A binder at this site has to cover exposed hydrophobic side chains on a set of strands while also satisfying the charges and backbone groups of a neighboring helix and loops. The target is a bacterial ThiamineS protein, and the binder is an antibody Fv.

Target sequence: MKIEVKLFANFREFLPPESNGYSVFLDVETGTTIGRVLEILKIPESIPMLTLVNGIHRKFQDTMQAGDVLSLFPPVAGG

Starting Fv: VH: QVQLQETGGGLVQPGGSMKISCVTSGFTLSDYFMSWVRQSPGKGLEWVAEIFSKEFLYTTYYAPSVKGRFTVSRDDSQNMVYLQMNNLRAEDTGIYYCAQNGDDGGKLEYWGQGTTVTVSS VL: DIVLTQTPLTLPVSPGQRATISCRASQSRKGFSSLIINWYQQKPGQPPKLLVHANKNLASGVPARFSGSGSGTDFTLTIHPVEPEDFATYYCQQDTYLPYTFGGGTKLEIK

The two are predicted to dock like this:
Amino acid sequence: MKIEVKLFANFREFLPPESNGYSVFLDVETGTTIGRVLEILKIPESIPMLTLVNGIHRKFQDTMQAGDVLSLFPPVAGG
Amino acid sequence: QVQLQETGGGLVQPGGSMKISCVTSGFTLSDYFMSWVRQSPGKGLEWVAEIFSKEFLYTTYYAPSVKGRFTVSRDDSQNMVYLQMNNLRAEDTGIYYCAQNGDDGGKLEYWGQGTTVTVSS
Amino acid sequence: DIVLTQTPLTLPVSPGQRATISCRASQSRKGFSSLIINWYQQKPGQPPKLLVHANKNLASGVPARFSGSGSGTDFTLTIHPVEPEDFATYYCQQDTYLPYTFGGGTKLEIK
Repeated sequence: MKIEVKLFANFREFLPPESNGYSVFLDVETGTTIGRVLEILKIPESIPMLTLVNGIHRKFQDTMQAGDVLSLFPPVAGG
Repeated sequence: QVQLQETGGGLVQPGGSMKISCVTSGFTLSDYFMSWVRQSPGKGLEWVAEIFSKEFLYTTYYAPSVKGRFTVSRDDSQNMVYLQMNNLRAEDTGIYYCAQNGDDGGKLEYWGQGTTVTVSS
Repeated sequence: DIVLTQTPLTLPVSPGQRATISCRASQSRKGFSSLIINWYQQKPGQPPKLLVHANKNLASGVPARFSGSGSGTDFTLTIHPVEPEDFATYYCQQDTYLPYTFGGGTKLEIK
């Protein structure tokens, strides 16, 4: 299944060299978790981050679905 | 078409406070990240603050030079973006631009005309 | 912070000639991504205008005589042929690492 991962700010250094500079499309197996996507992109789970799937806050153990957009960005004080 | 108009600049003493505003039109503000950028003869262009869209929980980021003193906020229902500036210093003097970020991050697609903030005794 | 150094500070050219503006980053991050550079044009009394984004992509309505190139720490904006309306100041900007930073500008002047 295909998903899109958007990386913001300091997370952009984890994009593959062939990416458009802001996001990457991944082919992953059904049942793939957000944590597994971080492993594929070699993003340490120890880095503070907010994880959104289609605009909704999710946890690393949550599963992705086909066509999902995962967004990663640094945490800040909320508005 | 996208339009951005900054207001509220003027003269303020060091240590004072000022709130500047950006009136937006021609796009759905809640869908977009917005930034403040300032410009001065001595420092050139300097990114100041960014506020994410509703989808990204209105998350905010600040340049180190203004963090703790400035607060960016928005009112999507009134098409407004704000910058509250506290404990102002001489080095904060400049033209302050409101800018609409592009779909995917930190490129600044559209800019307002700017409002001048002068911090002087 | 990523420091962007633009050269030259002032670039005198005649209309019809080629102008080349350099932007060098103080560092880049190696790995799965590269530094993203955007280019802006600013005329006196006006705000900056986006010309090039993500190193090489022209913004909507920007003429093909503008081109961006480069990777790693070295980036270039080229204007060929220079037209009378192109005399302005040009800025590079990186948007990969917070805080986002701008170059000091290159003023393109009539020779």

Numbering is sequential along each chain. Binder residues are marked HC (heavy chain) or LC (light chain), and unmarked residues are the target's. All structures and binding effects are computed from models of the interface, not measured. Each mutant is made from, and compared with, the best design so far, the incumbent.

## Mutant 1

Problem: What happens with arginine in place of LC Ser34 (CDR-L1) and tyrosine in place of LC Leu98 (CDR-L3)? The serine has no steady contact, while the leucine touches Ala9 and hydrogen-bonds through its backbone to Asn10.

Solution: Predicted affinity increases greatly, and both mutations are kept. The pose shifts: LC Arg34 bonds to the Leu15 and Pro16 backbone, LC Tyr98 rests on Ala9, and LC His53 engages Tyr22. This pair alone cannot show which mutation matters.

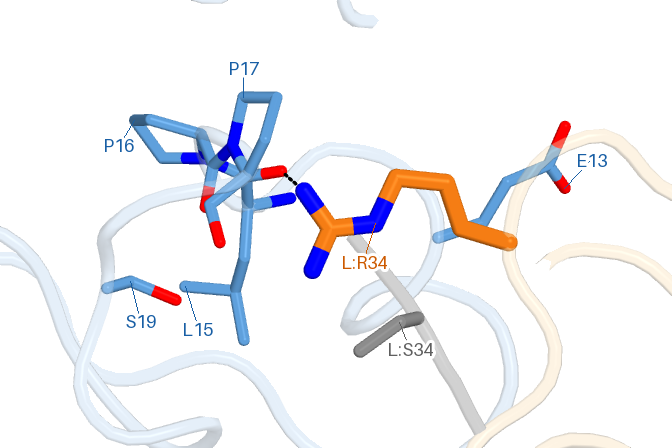
Arginine (orange) in place of LC Ser34 (gray), with target residues in blue, including Leu15 and Pro16. These views use one predicted model apiece and draw its polar contacts as dashes; the discussion ignores those that don't recur across predictions.

## Mutant 2

Problem: HC Phe56 (CDR-H2) lies against Phe8, Leu52, Ser71 and Phe73, and LC Asn57 (CDR-L2) grazes Asn20. How do tyrosine and phenylalanine, respectively, fare in their place?

Solution: The mutant ranks better and becomes the incumbent. HC Tyr56 keeps the ring's contacts and adds a hydrogen bond to Ser71, while LC Phe57 settles against Asn20. Either could contribute.

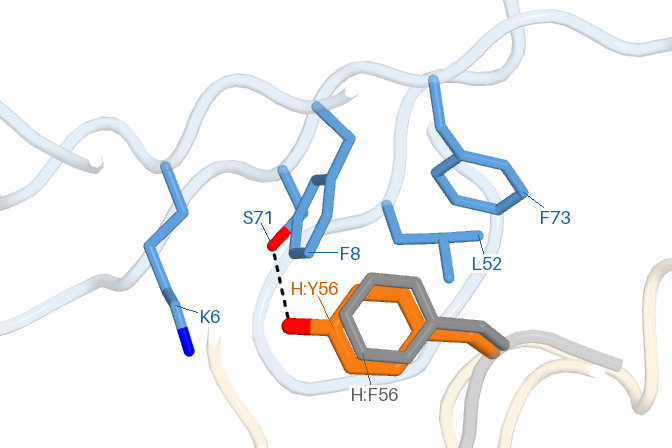
Tyrosine in place of HC Phe56, with Phe8, Leu52, Ser71 and Phe73.

## Mutant 3

Problem: What about methionine in place of HC Glu55, which brushes Leu52, Asn54 and Gly55, and glutamine in place of LC Tyr97, which touches Asn10 and bonds to Glu13?

Solution: The calculation strongly disfavors the pair, and it is dropped. HC Met55 meets Gly55, but LC Gln97 holds no steady contact and LC His53 leaves Tyr22. Losing the tyrosine is a plausible cause.

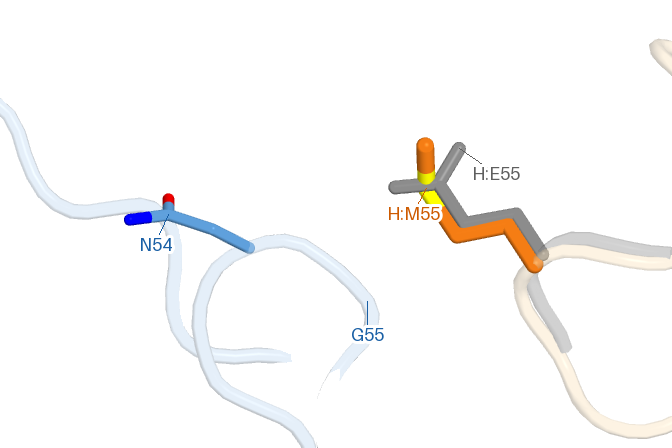
Methionine in place of HC Glu55, with Asn54 and Gly55.

## Mutant 4

Problem: HC Tyr56 covers the strand patch, and LC Arg34 bonds to the Glu13 and Leu15 backbone. What follows from glutamate in place of the first and glycine in place of the second?

Solution: Predicted affinity is far lower, so the incumbent stays. HC Glu56 retains Phe8 and the Ser71 bond but loses Leu52 and Phe73, and LC Gly34 hardly reaches Glu13. A carboxylate probably suits the hydrophobic patch poorly.

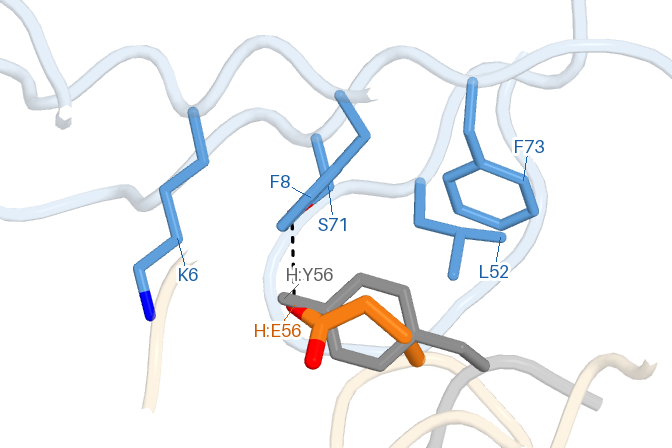
Glutamate in place of HC Tyr56, with Phe8, Leu52, Ser71 and Phe73.

## Mutant 5

Problem: What comes of methionine in place of HC Thr59, which touches Phe73, and tyrosine in place of HC Asp104 (CDR-H3), which touches Tyr22?

Solution: The ranking is about level, and neither is kept. HC Met59 adds Leu50 and Val76, and HC Tyr104 adds Lys6, Phe8 and a bond to the Tyr22 backbone. HC Tyr56 loses Phe73, perhaps offsetting these gains.

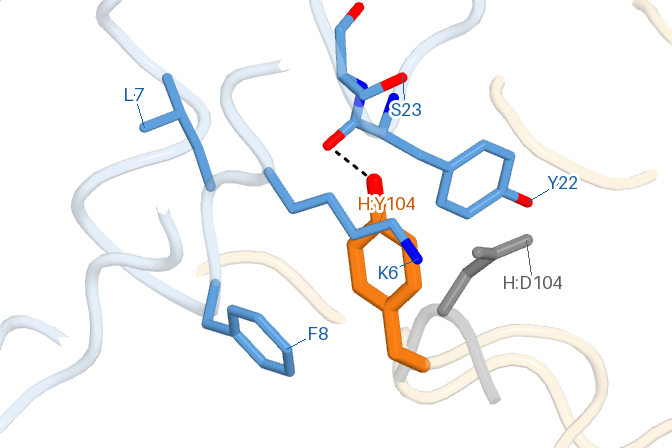
Tyrosine in place of HC Asp104, with Lys6, Phe8 and Tyr22.

## Mutant 6

Problem: How does the design respond to glutamine in place of LC Arg34, which bonds to target backbone, and arginine in place of LC Tyr97, which contacts Asn10 and Glu13?

Solution: It ranks far worse and is discarded. LC Gln34 has no steady partner, while LC Arg97 forms a salt bridge with Glu13 but leaves Asn10. The charge pair apparently cannot repay what is lost.

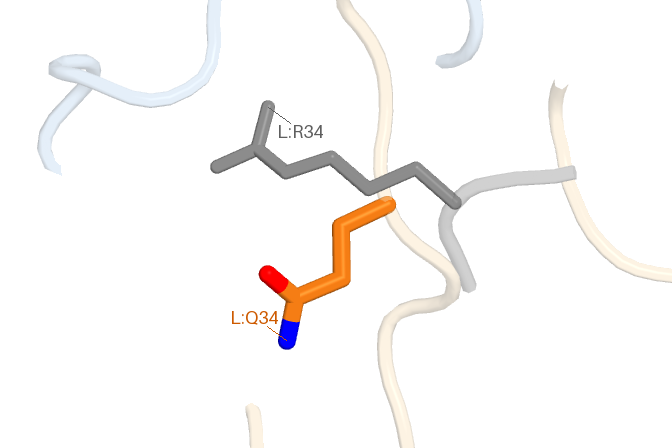
Glutamine in place of LC Arg34, with the old binder laid onto the new pose and no target residue close enough to draw.

## Mutant 7

Problem: LC Phe32 (CDR-L1) only skims Glu13. What does lysine do in its place?

Solution: Predicted affinity is essentially unchanged, and the incumbent stands. The lysine finds no lasting contact, suggesting a peripheral position.

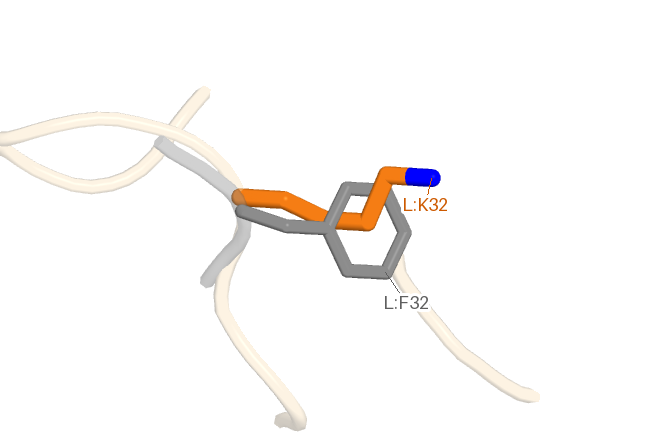
Lysine in place of LC Phe32, with no target residue close enough to draw.

## Mutant 8

Problem: What is the effect of the original leucine in place of LC Tyr98, which rests on Ala9?

Solution: The reversion is expected to hurt greatly and is rejected. Leucine touches Ala9 and regains the Asn10 backbone bond, while LC Tyr97 slips off Asn10. This isolates LC Tyr98 as important, perhaps because its ring seats the loop, though the contacts hardly explain so large an effect.

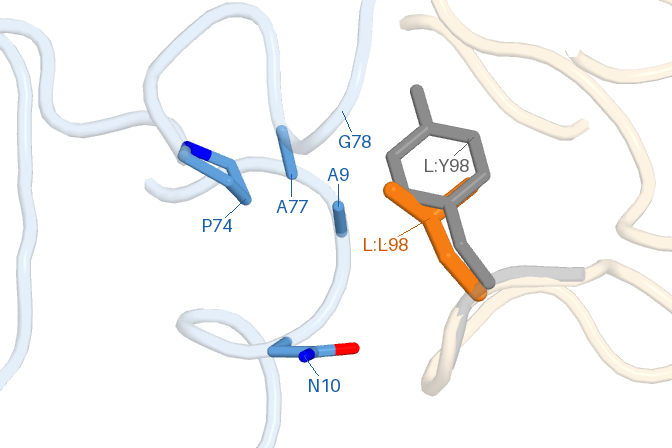
Leucine in place of LC Tyr98, with Ala9, Asn10 and Pro74.

## Mutant 9

Problem: LC Ile36 (CDR-L1) sits against Arg12 and Gly21. How does phenylalanine fare in its place?

Solution: The calculation favors it, and it joins the incumbent. The ring keeps both contacts and reaches Leu15, probably filling the space more completely.

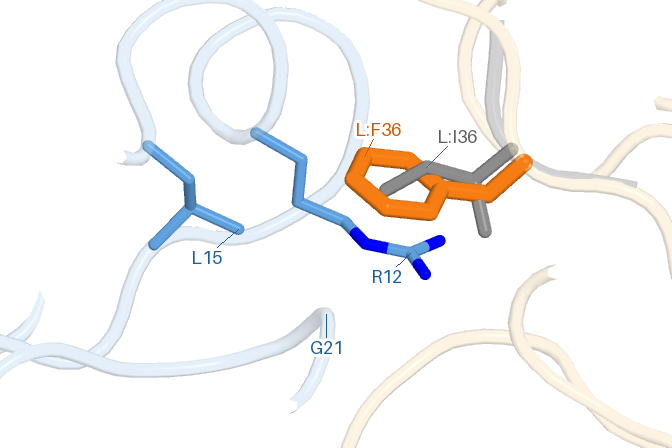
Phenylalanine in place of LC Ile36, with Arg12, Leu15 and Gly21.

## Mutant 10

Problem: What happens with arginine in place of HC Phe52, which touches Phe73, and lysine in place of HC Tyr56 on the same patch?

Solution: Predicted affinity decreases sharply, and both are dropped. Each still touches Phe73, but HC Lys56 loses Leu52 and the Ser71 bond. Flexible, charged side chains likely cover this surface less well than rings.

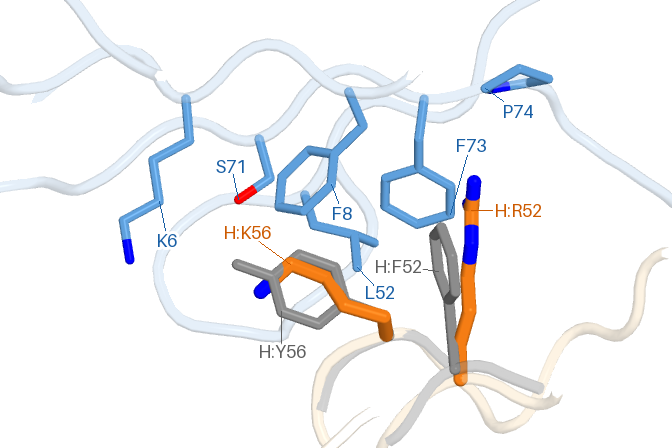
Lysine in place of HC Tyr56 and arginine in place of HC Phe52, with Phe8, Leu52 and Phe73.

## Mutant 11

Problem: What about glutamine in place of HC Leu57, which touches Leu52, and tyrosine in place of HC Asp104, beside Tyr22?

Solution: The mutant ranks about the same and is set aside. HC Gln57 trades Leu52 for a hydrogen bond to the target's His57, and HC Tyr104 again adds Lys6 and Phe8. Broader contact brings no net predicted gain.

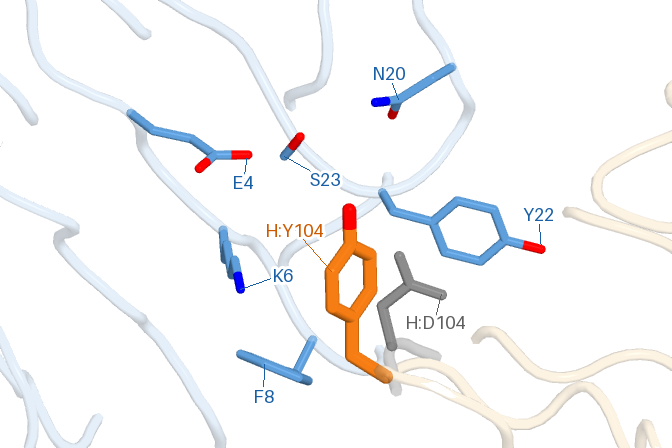
Tyrosine in place of HC Asp104, with Lys6, Phe8 and Tyr22.

## Mutant 12

Problem: HC Phe33 (CDR-H1) touches Phe8, and LC Phe57 touches Asn20. What do leucine and histidine, respectively, do in their place?

Solution: The calculation is indifferent, so the incumbent remains. HC Leu33 keeps Phe8, while LC His57 only grazes Ser19 and Asn20. HC Tyr56 loses its Ser71 bond, which suggests that bond is dispensable.

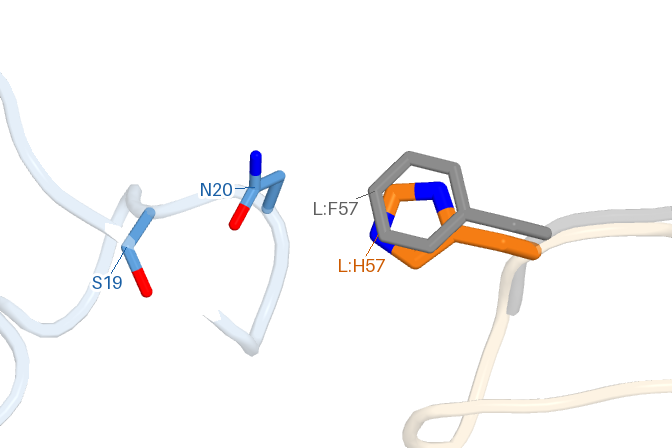
Histidine in place of LC Phe57, with Ser19 and Asn20.

## Mutant 13

Problem: What follows from tryptophan in place of HC Phe52, next to Phe73?

Solution: Predicted affinity holds steady, and the mutation is not kept. The larger ring adds Phe8, but HC Leu57 and HC Thr59 lose contacts, so the changes may cancel.

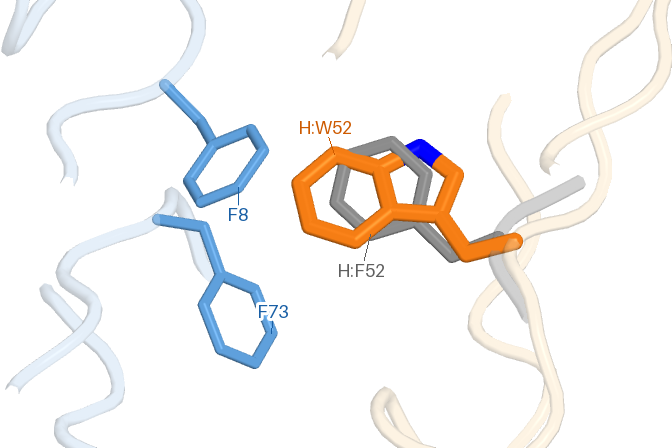
Tryptophan in place of HC Phe52, with Phe8 and Phe73.

## Mutant 14

Problem: How does the design fare with leucine in place of HC Tyr56, on the strand patch, and serine in place of LC Asp95 (CDR-L3), which forms a salt bridge with Arg12?

Solution: It ranks worse and is dropped. HC Leu56 keeps Phe8 and Phe73 but misses Leu52 and Ser71, and LC Ser95 hydrogen-bonds to Arg12 without pairing its charge. Either loss could be responsible.

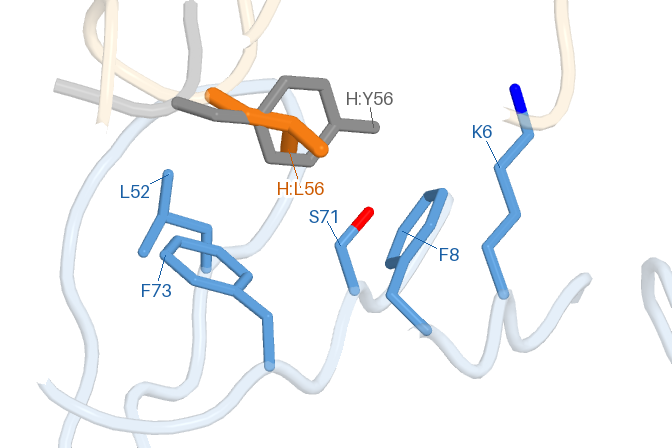
Leucine in place of HC Tyr56, with Phe8, Leu52, Ser71 and Phe73.

## Mutant 15

Problem: What comes of lysine in place of HC Thr59, which touches Phe73 and Val76, and phenylalanine in place of LC Tyr98, which touches Ala9 and Pro74?

Solution: Predicted affinity is similar, and neither is adopted. HC Lys59 lies along Leu50 and Phe73 and bonds to the Pro75 backbone. LC Phe98 keeps the tyrosine's contacts and adds Ala77, suggesting that the ring matters more than the hydroxyl.

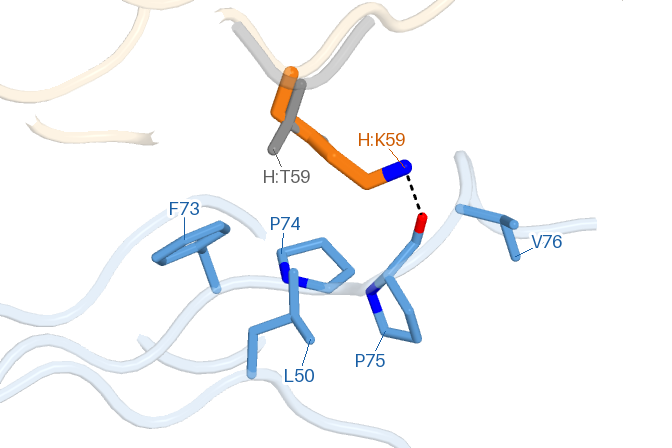
Lysine in place of HC Thr59, with Leu50, Phe73 and Pro75.

## Mutant 16

Problem: LC Tyr100 (CDR-L3) has no steady target contact. What does phenylalanine do in its place?

Solution: It is expected neither to help nor to hurt, and is not kept. The new ring is equally unengaged.

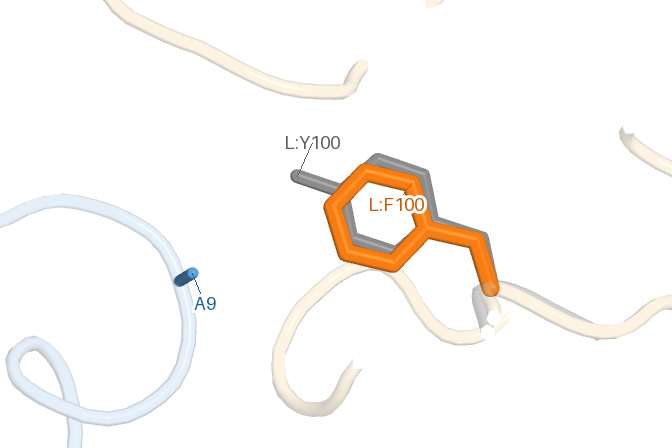
Phenylalanine in place of LC Tyr100, with Ala9.

## Mutant 17

Problem: What about alanine in place of HC Lys107, which brushes Tyr22, and proline in place of LC Gly31, which brushes Glu13?

Solution: The ranking barely moves, and the incumbent stays. Neither new residue holds a contact, so there was probably little to lose.

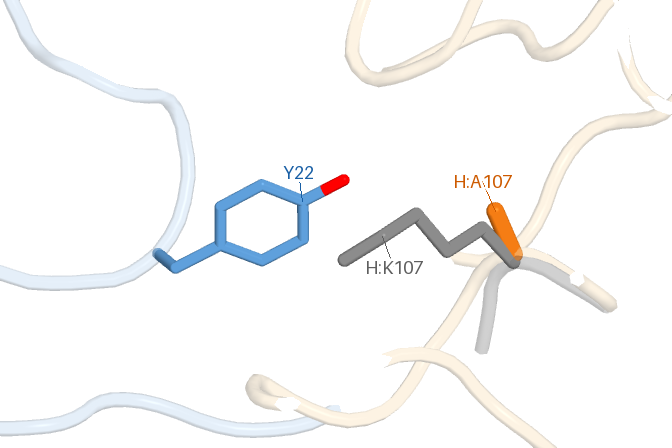
Alanine in place of HC Lys107, with Tyr22.

## Mutant 18

Problem: LC Arg34 lies against Glu13 and Leu15 and bonds to the Leu15 and Pro16 backbone. What happens with valine in its place?

Solution: Predicted affinity is about the same, and the arginine stays. Valine touches only Glu13, so the backbone bonds appear unnecessary, at least with LC Phe36 present. This hints that the other mutations drove the losses in mutants 4 and 6.

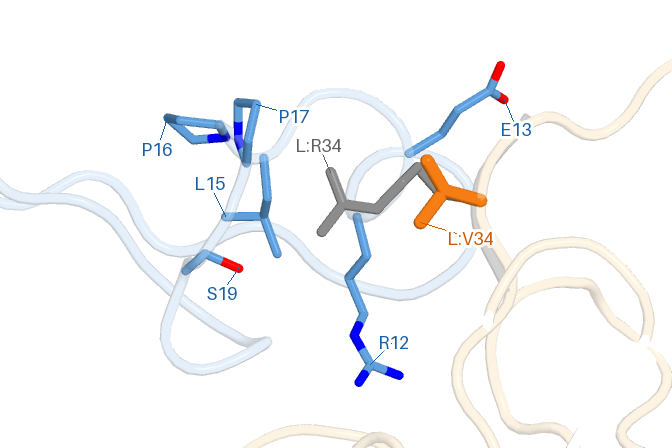
Valine in place of LC Arg34, with Glu13, Leu15 and Pro16.

## The resulting design

The best design is mutant 9, carrying HC Tyr56 with LC Arg34, Phe36, Phe57 and Tyr98. It ranks far better than the start, and its interface is predicted with confidence.

Final Fv: VH: QVQLQETGGGLVQPGGSMKISCVTSGFTLSDYFMSWVRQSPGKGLEWVAEIFSKEYLYTTYYAPSVKGRFTVSRDDSQNMVYLQMNNLRAEDTGIYYCAQNGDDGGKLEYWGQGTTVTVSS VL: DIVLTQTPLTLPVSPGQRATISCRASQSRKGFSRLFINWYQQKPGQPPKLLVHANKFLASGVPARFSGSGSGTDFTLTIHPVEPEDFATYYCQQDTYYPYTFGGGTKLEIK

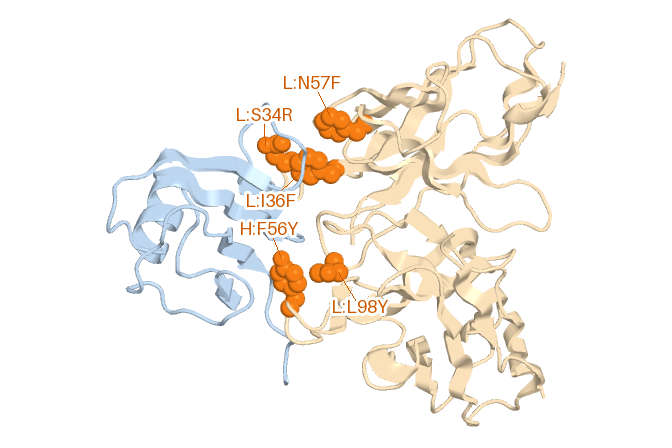
The final complex, with the target pale blue, the binder pale orange and side chains that differ from the start as orange spheres.

The predictions favor aromatic rings at a few well-placed positions. The clearest are LC 98, over Ala9 and Pro74, and LC 36, against Arg12, Leu15 and Gly21, each supported by a single mutation. Paired mutations suggest keeping a ring at HC 56 on the Phe8, Leu52 and Phe73 patch, an aromatic neighbor at HC 52, tyrosine at LC 97 beside Asn10 and Glu13, and aspartate at LC 95 opposite Arg12.

The calculation disfavors leucine at LC 98 and designs that put charge on the strand patch or remove the LC 97 ring. Extra contacts from HC 59 or HC 104 bring no predicted gain in the pairs tried, and even the hydrogen bonds of LC Arg34 can be given up at little predicted cost.